# Interface edits in a minibinder against ribosomal protein bS16

The target was the small ribosomal subunit protein bS16 from Mycoplasmatota.

Target sequence: MVKIRLKRMGSKFNPIYKIIIADARAPRDGRYIEVVGHYNPQSKEITFKEDRVLQWLGLGAQPTLTVKNLLTKKGVLALFTSKKVSK

Starting binder sequence: ENILQRIGRRARGIVDEFGDPRLERLMRRIERLLDRLSRMPEWRYYMPLIRFAEELVELMEKTRLTPQDVEDVLEDIIDLLQIVVNSIVAALQ

Backbone model:
């Protein structure tokens, strides 16, 4: 199973998260398949590579509850639903 | 009750409903981090991270969850709290 989850990165003075595609069996600090976005919890800035996220969602990738919340805030889940319906 | 105490109380309430030893271990780690932060007044300078952790607890309360869903969120909360602790320690050096 492939998941979309947060991976901690950045410096100790500027912590940010990568939003990654990884095998569900992979350790949280281990290898990942692809970076599809970033999240800065201090500034609340959320960035997604929308086309990449949409492709992975279409392939059945499962976002964690945390990532699902971020996707909802950026409207990416609504976009995914819209593209499925319009096709 | 301050935001740290609220996070701990609400998350503990959720975890206790599952009776899962893995969730219990994660919750105890969260409680230790919250206790440590309560003795470090600088945590207030990292309110956006603390509020994100609170938002995750609220999300768990509003959603029907599997033990795996709860585990994933608790690990995210641990990461957030650890980031705050590490940031305070680094700033004091």
């Amino acid at each position: 199973m492939v998941k979309i989850r947060l991976k901690r990165m950045g410096s100790k003075f500027n912590p940010i998260y990568k939003i990654i595609i990884a095998d569900a069996r992979a350790p949280r600090d281990g290898r990942y398949i692809e970076v599809v976005g970033h999240y800065n919890p201090q500034s609340k800035e959320i960035t997604f590579k929308e086309d990449r996220v949409l492709q992975w969602l279409g392939l059945g990738a499962q976002p964690t509850l945390t990532v699902k919340n971020l996707l909802t805030k950026k409207g990416v889940l609504a976009l995914f639903t819209s593209k499925k319906v319009s096709k | 009750e301050n935001i740290l105490q609220r996070i701990g109380r609400r998350a503990r309430g959720i975890v206790d409903e599952f009776g899962d030893p893995r969730l219990e271990r994660l919750m105890r780690r969260i409680e230790r981090l919250l206790d440590r932060l309560s003795r470090m007044p600088e945590w207030r300078y990292y309110m956006p991270l603390i509020r994100f952790a609170e938002e995750l607890v609220e999300l768990m309360e509003k959603t029907r969850l599997t033990p795996q869903d709860v585990e994933d969120v608790l690990e995210d909360i641990i990461d957030l709290l650890q980031i705050v602790v590490n940031s305070i320690v680094a700033a004091l050096q």

All structures and effects on binding described here were computed, not measured in an experiment.

## Asp79 to Tyr and Leu80 to Trp

In the binder's fourth helix, Asp79 formed a salt bridge with target Arg28, and Leu80 lay against target Tyr17 and Pro41. With both made aromatic, predicted affinity was far lower, and the starting design remained the running best. No reliable binding pose emerged, perhaps because two large rings crowded the interface.

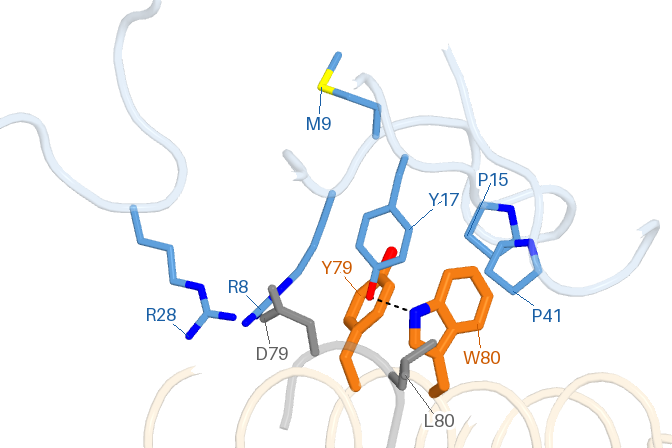
Leu80 to Trp and Asp79 to Tyr near target Tyr17, Arg28 and Pro41, with old side chains gray, new ones orange and target residues blue. Throughout, dashed lines are the polar contacts of just the one model drawn; a bond that most other predictions lack is treated as absent in the text.

## Glu55 to Asn and Leu56 to Met

In the binder's third helix, Glu55 hydrogen-bonded to target Asn69 and paired with target Lys73, while Leu56 touched target Thr66. The edits were predicted to impair binding and were dropped. Met56 still reached that threonine, but Asn55 had no stable partner, and binder Ala90 left target Phe13. Losing the glutamate's polar contacts may have contributed.

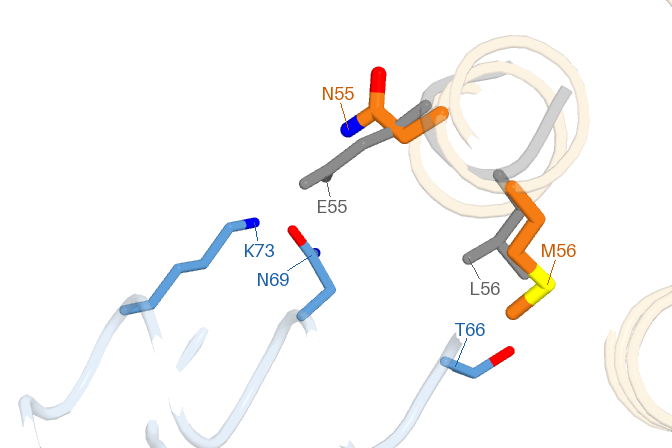
Leu56 to Met and Glu55 to Asn beside target Thr66, Asn69 and Lys73.

## Glu55 to Tyr and Asp79 to Gln

This variant neutralized the binder acids that paired with target Lys73 and Arg28. The calculation strongly disfavored it, and it was set aside. The binder could not be placed with confidence, so the loss of two salt bridges at once was only a possible cause.

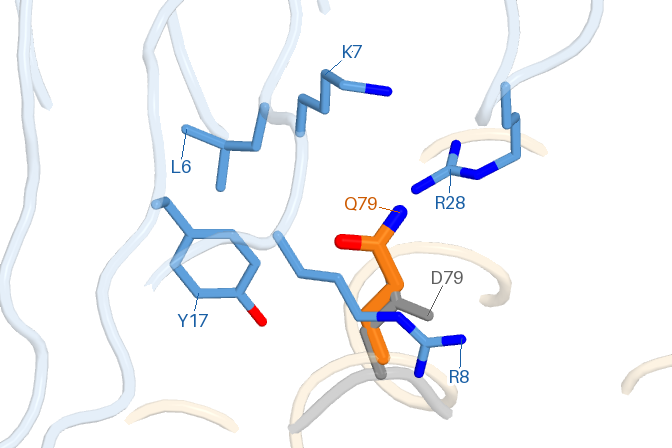
Asp79 to Gln among target Arg8, Tyr17 and Arg28.

## Asp76 to Ile and Asp79 to Lys

Both binder aspartates paired with target Arg28, and Asp76 also touched and hydrogen-bonded to target Thr66. The predicted effect was large and negative, so neither edit was kept. The pose was uncertain, but removing two acids and adding a lysine beside an arginine plausibly turned attraction into repulsion.

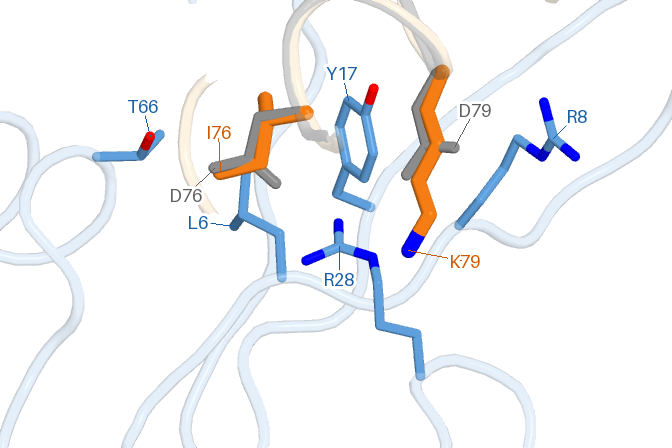
Asp76 to Ile and Asp79 to Lys, overlaid on the earlier pose, near target Arg28 and Thr66.

## Leu56 to Arg and Asp76 to Ser

Binder Leu56 and Asp76 both met target Thr66, with the aspartate also bridging to target Arg28. This pair was expected to hurt greatly and was discarded. The model settled on no dependable pose. Arginine may have been costly to bury, and serine could not replace the acid's charge.

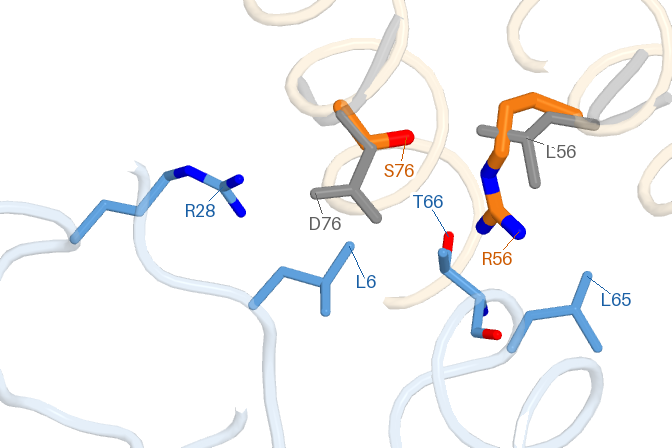
Asp76 to Ser and Leu56 to Arg, overlaid on the earlier pose, near target Arg28, Leu65 and Thr66.

## Leu56 to Phe and Val73 to Ala

Binder Leu56 rested on target Thr66, and binder Val73 on target Leu65. Predicted affinity fell sharply, leaving the running best unchanged. No trustworthy pose was found. Enlarging one side chain while shrinking the other may have spoiled the fit around this target helix.

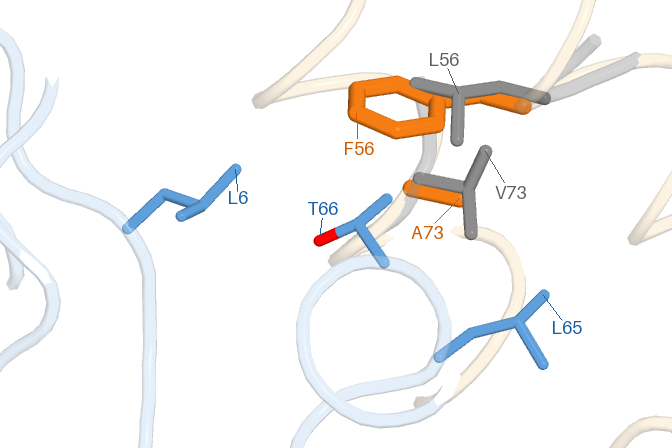
Leu56 to Phe and Val73 to Ala with target Leu6, Leu65 and Thr66.

## Leu49 to Asp and Ile83 to Trp

Binder Leu49 contacted target Pro41 and Gln42, while binder Ile83 contacted target Arg8, Pro15 and Tyr17. The variant was predicted to improve binding and became the running best.

The pose shifted. Asp49 formed a salt bridge with target Arg8 and both touched and hydrogen-bonded to target Tyr17, while Trp83 lay against target Arg8 and Ser11. Binder Tyr46, Pro48 and Phe52 gained contacts with target Lys12, Pro15 and Leu6, respectively. In exchange, Phe52 left target Thr66 and Leu70, and Glu55 lost its bond to target Asn69. Giving one arginine both an acid and an aromatic ring probably helped, though the two contributions could not be separated.

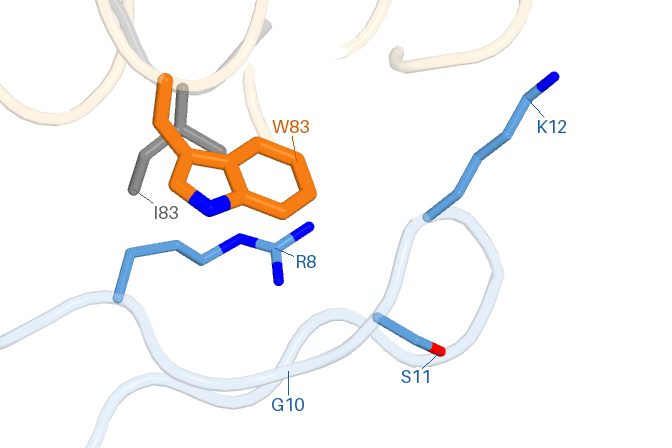
Ile83 to Trp near target Arg8 and Ser11, with the old binder overlaid on the new pose.

## Arg22 to Glu and Trp83 to Phe

Arg22, in the binder's second helix, had no lasting target contact, whereas Trp83 touched target Arg8 and Ser11. Predicted affinity was essentially unchanged, and the running best stood. Glu22 also lacked a partner, Phe83 kept only the arginine contact, and binder Thr63 reached target Leu65. The smaller ring seemed adequate in this combination.

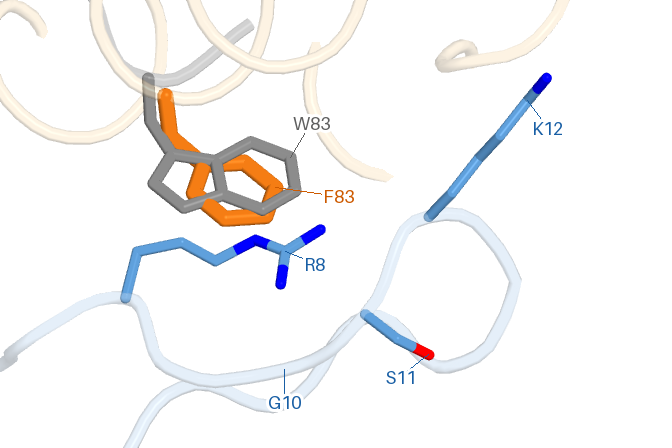
Trp83 to Phe beside target Arg8 and Ser11.

## Tyr45 to Glu and Lys62 to Arg

Neither of these residues in the binder's third helix touched the target consistently. The calculation favored the edits, and both were carried forward. Glu45 lay against target Lys12 and formed a salt bridge with it, Arg62 grazed target Asn69, and binder Thr63 met target Leu65. The new charge pair offered a plausible explanation, but neither edit was tested alone.

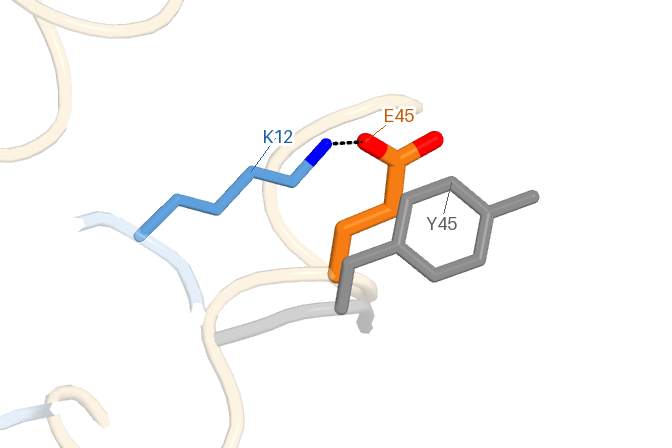
Tyr45 to Glu beside target Lys12.

## Gln68 to Asn and Asp79 to Val

Binder Gln68 only brushed target Lys3, while binder Asp79 lay against target Arg28 in a salt bridge. The predicted effect was strongly negative, and the edits were dropped. Asn68 had no regular partner, and Val79 still touched the arginine. The short, branched valine may have surrendered the charge pair without reaching any compensating surface.

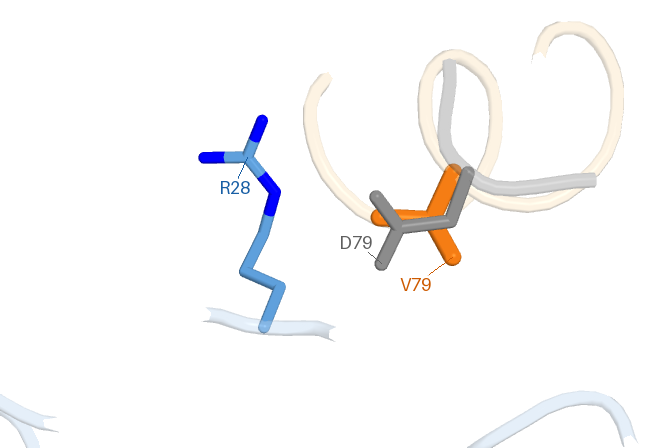
Asp79 to Val beside target Arg28.

## Asp79 to Met and Leu80 to Ile

In the running best, Asp79 paired with target Arg28 and Leu80 touched target Tyr17. These edits were expected to help, and both were kept. Met79 extended across target Leu6, Lys7, Arg8 and Tyr17, and Ile80 retained the tyrosine contact, although binder Pro48 left target Pro15. Broad packing by the flexible methionine may have outweighed the lost salt bridge, with isoleucine possibly assisting the fit.

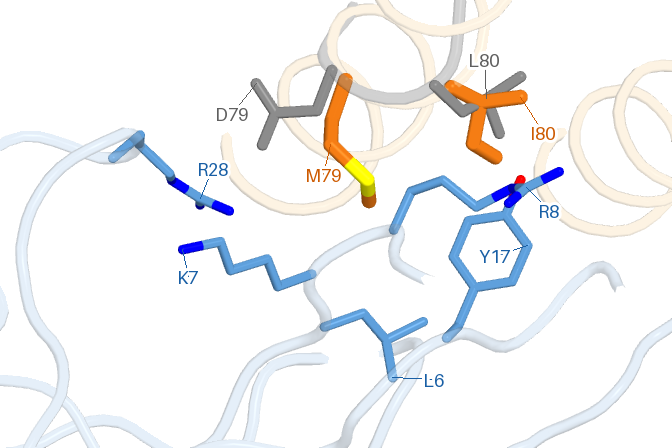
Asp79 to Met and Leu80 to Ile among target Leu6, Lys7, Arg8, Tyr17 and Arg28.

## Asp69 to Glu and Trp83 to Phe

Binder Asp69 rested on target Leu65, and binder Trp83 on target Arg8 and Ser11. Predicted affinity was lower, so the running best stood. Glu69 merely grazed target Lys68, Phe83 lost the serine contact, and binder Thr63 left target Leu65. Because phenylalanine had been tolerated earlier, reduced packing around that leucine was a reasonable suspect.

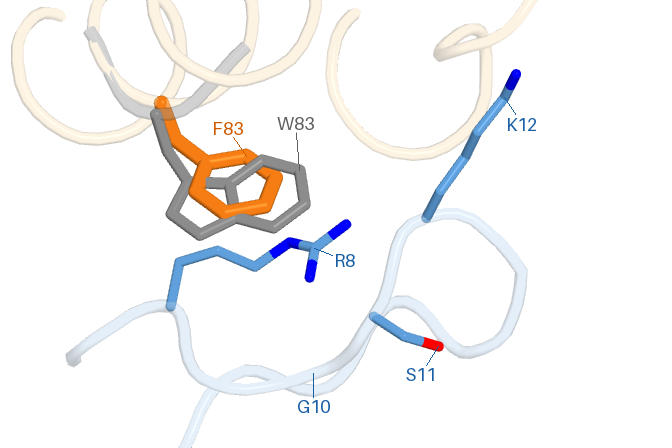
Trp83 to Phe near target Arg8, Gly10, Ser11 and Lys12.

## Glu75 to Asp and Asp76 to Ile

Both binder acids formed salt bridges with target Arg28, and Asp76 also hydrogen-bonded to target Thr66. The variant was predicted to impair binding severely and was discarded. It gave no reliable pose. With position 79 already neutral, shortening one acid and removing the other probably left the arginine poorly paired.

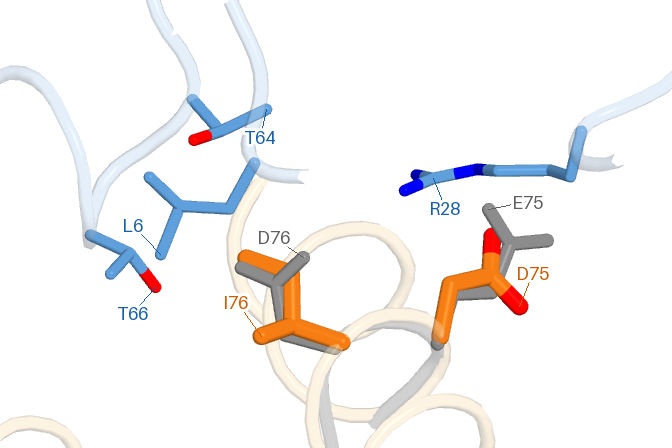
Asp76 to Ile and Glu75 to Asp, overlaid on the earlier pose, near target Arg28 and Thr66.

## Asp72 to Thr and Val73 to Tyr

Binder Asp72 paired with target Lys3 and touched target Thr64, while binder Val73 met target Leu65. The calculation disfavored the edits, and neither was retained. Thr72 lost the salt bridge. Tyr73 still touched target Leu65, but binder Leu59 and Thr63 no longer did, suggesting that the ring displaced its neighbors.

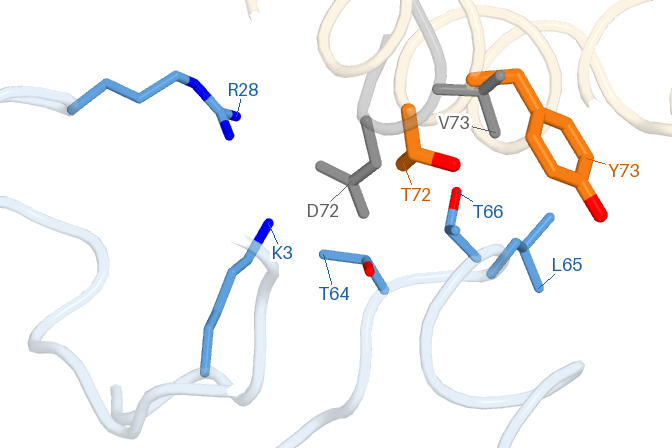
Val73 to Tyr and Asp72 to Thr with target Lys3, Thr64 and Leu65.

## Asp69 to Trp and Met79 to Trp

Binder Asp69 touched target Leu65, and binder Met79 spanned target Leu6, Lys7, Arg8 and Tyr17. The two tryptophans were expected to hurt and were not kept. Trp69 added a contact with target Lys68, but Trp79 lay on target Arg28 and Asp29, apparently too bulky for the methionine's site. Binder Arg62 also approached the like-charged target Lys73.

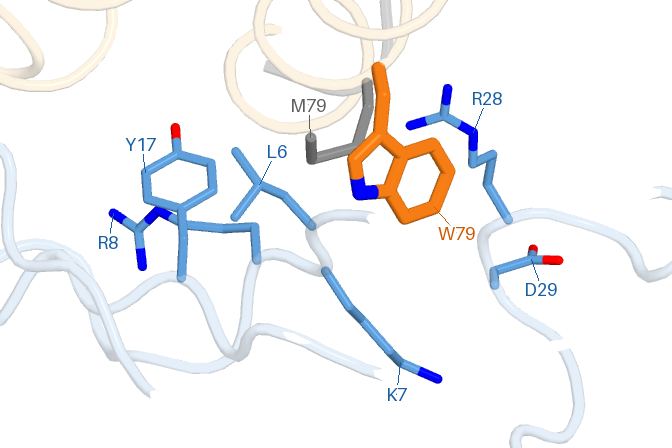
Met79 to Trp among target Leu6, Arg8, Tyr17, Arg28 and Asp29.

## Tyr46 to Glu and Leu59 to Asn

Binder Tyr46 lay against target Lys12, and binder Leu59 against target Leu65 and Asn69. The predicted effect was negative, and the running best held. Glu46 found no stable partner, while binder Asn59 and Asp69 both lacked contact with target Leu65. Lost nonpolar packing may have outweighed salt bridges gained elsewhere.

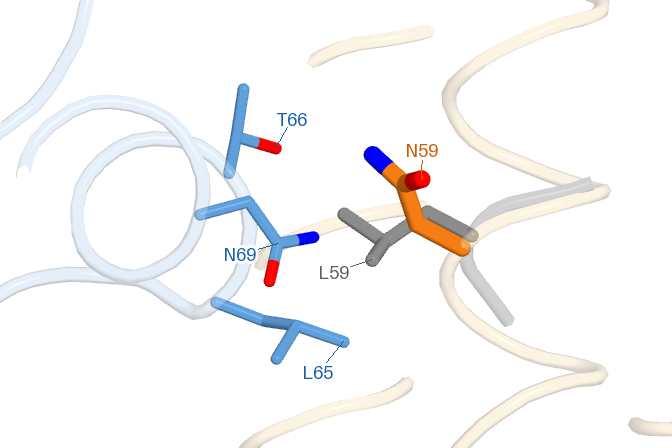
Leu59 to Asn beside target Leu65, Thr66 and Asn69.

## Asp49 to Arg and Ile80 to Tyr

Binder Asp49 paired with target Arg8 and hydrogen-bonded to target Tyr17, which binder Ile80 also touched. Predicted affinity was much lower, and the variant was dropped. Its pose was unresolved, though repulsion between arginines and crowding by the new ring were both plausible.

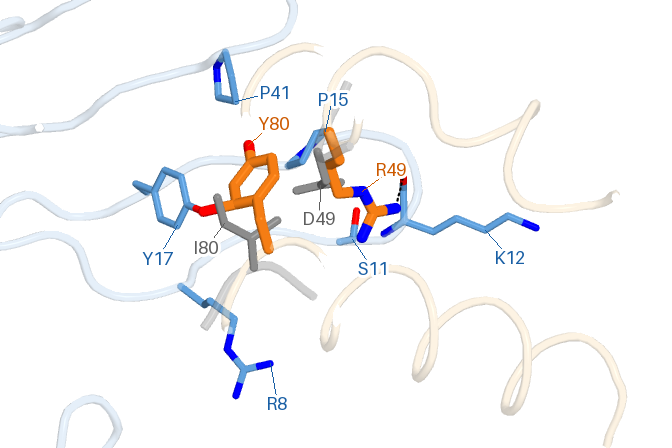
Asp49 to Arg and Ile80 to Tyr near target Arg8, Pro15 and Tyr17.

## Leu59 to Val and Asp69 to Gly

Both binder residues contacted target Leu65, and Leu59 also reached target Asn69. The smaller replacements were disfavored by the calculation and set aside. Val59 kept both partners, Gly69 scarcely reached the leucine, and binder Glu75 lost its packing against target Arg28. Looser packing or glycine's low helix propensity may have been responsible.

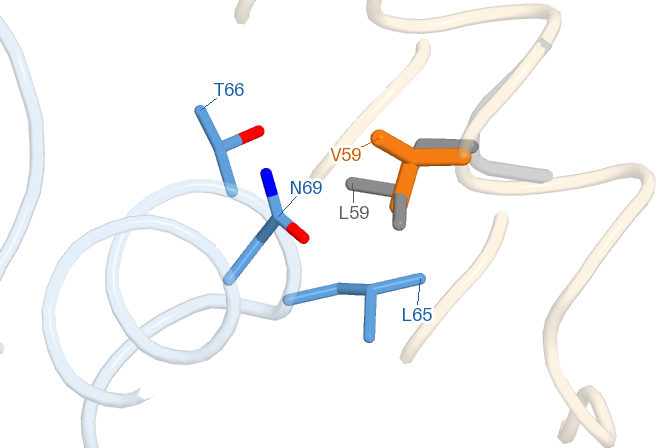
Leu59 to Val beside target Leu65, Thr66 and Asn69.

## Glu45 to Lys and Asp49 to Lys

These binder acids paired with target Lys12 and Arg8, respectively. Reversing both charges was predicted to impair binding greatly, and neither edit was kept. Lys45 had no lasting contact, and Lys49 touched only target Pro15. Both salt bridges were gone, and this basic patch probably repelled the lysines.

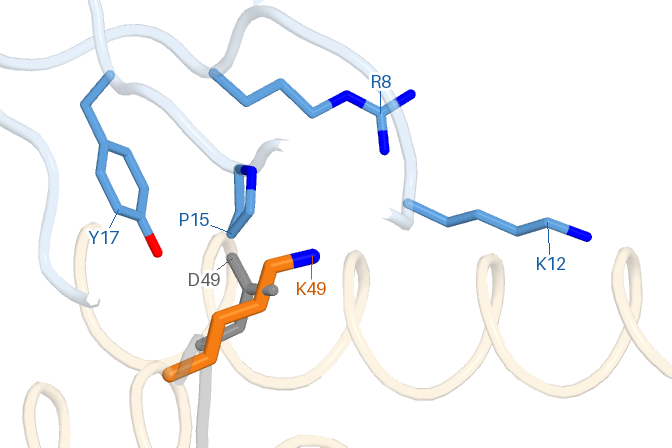
Asp49 to Lys among target Arg8, Lys12, Pro15 and Tyr17.

## The resulting design and the target's preferences

The best design overall carried Tyr45 to Glu, Leu49 to Asp, Lys62 to Arg, Asp79 to Met, Leu80 to Ile and Ile83 to Trp. Its predicted affinity was far higher than the starting design's, and its interface was modelled with confidence.

Final binder sequence: ENILQRIGRRARGIVDEFGDPRLERLMRRIERLLDRLSRMPEWREYMPDIRFAEELVELMERTRLTPQDVEDVLEDIIMILQWVVNSIVAALQ

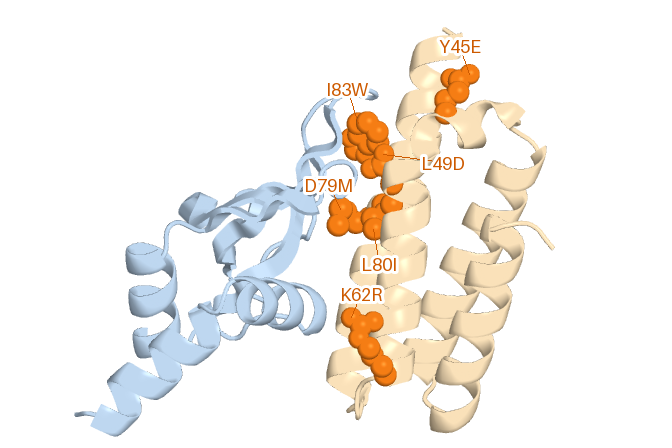
The final complex, with the target pale blue, the binder pale orange and side chains that differ from the start as orange spheres.

The predictions favored binder acids facing the target's basic residues: Glu45 at target Lys12, Asp49 at target Arg8, Asp72 at target Lys3, and Glu75 and Asp76 at target Arg28. Binder Glu55 ended up paired with target Lys44.

They also favored closely fitted nonpolar side chains. Binder Phe52, the flexible Met79 and Ile80 covered the target's strands around Tyr17, and an aromatic ring at binder position 83 lay on target Arg8. Medium aliphatic residues at binder positions 56, 59 and 73 suited the target helix bearing Leu65 and Thr66.

Because edits came in pairs, these single-position preferences remained inferences. The predictions argued against positive charge at binder positions 45 and 49, replacement of Asp76, aromatic rings at 56, 73, 79 or 80, and thinner packing around target Leu65. Giving up Asp79 was favored only in the variant where methionine supplied broad packing in its place.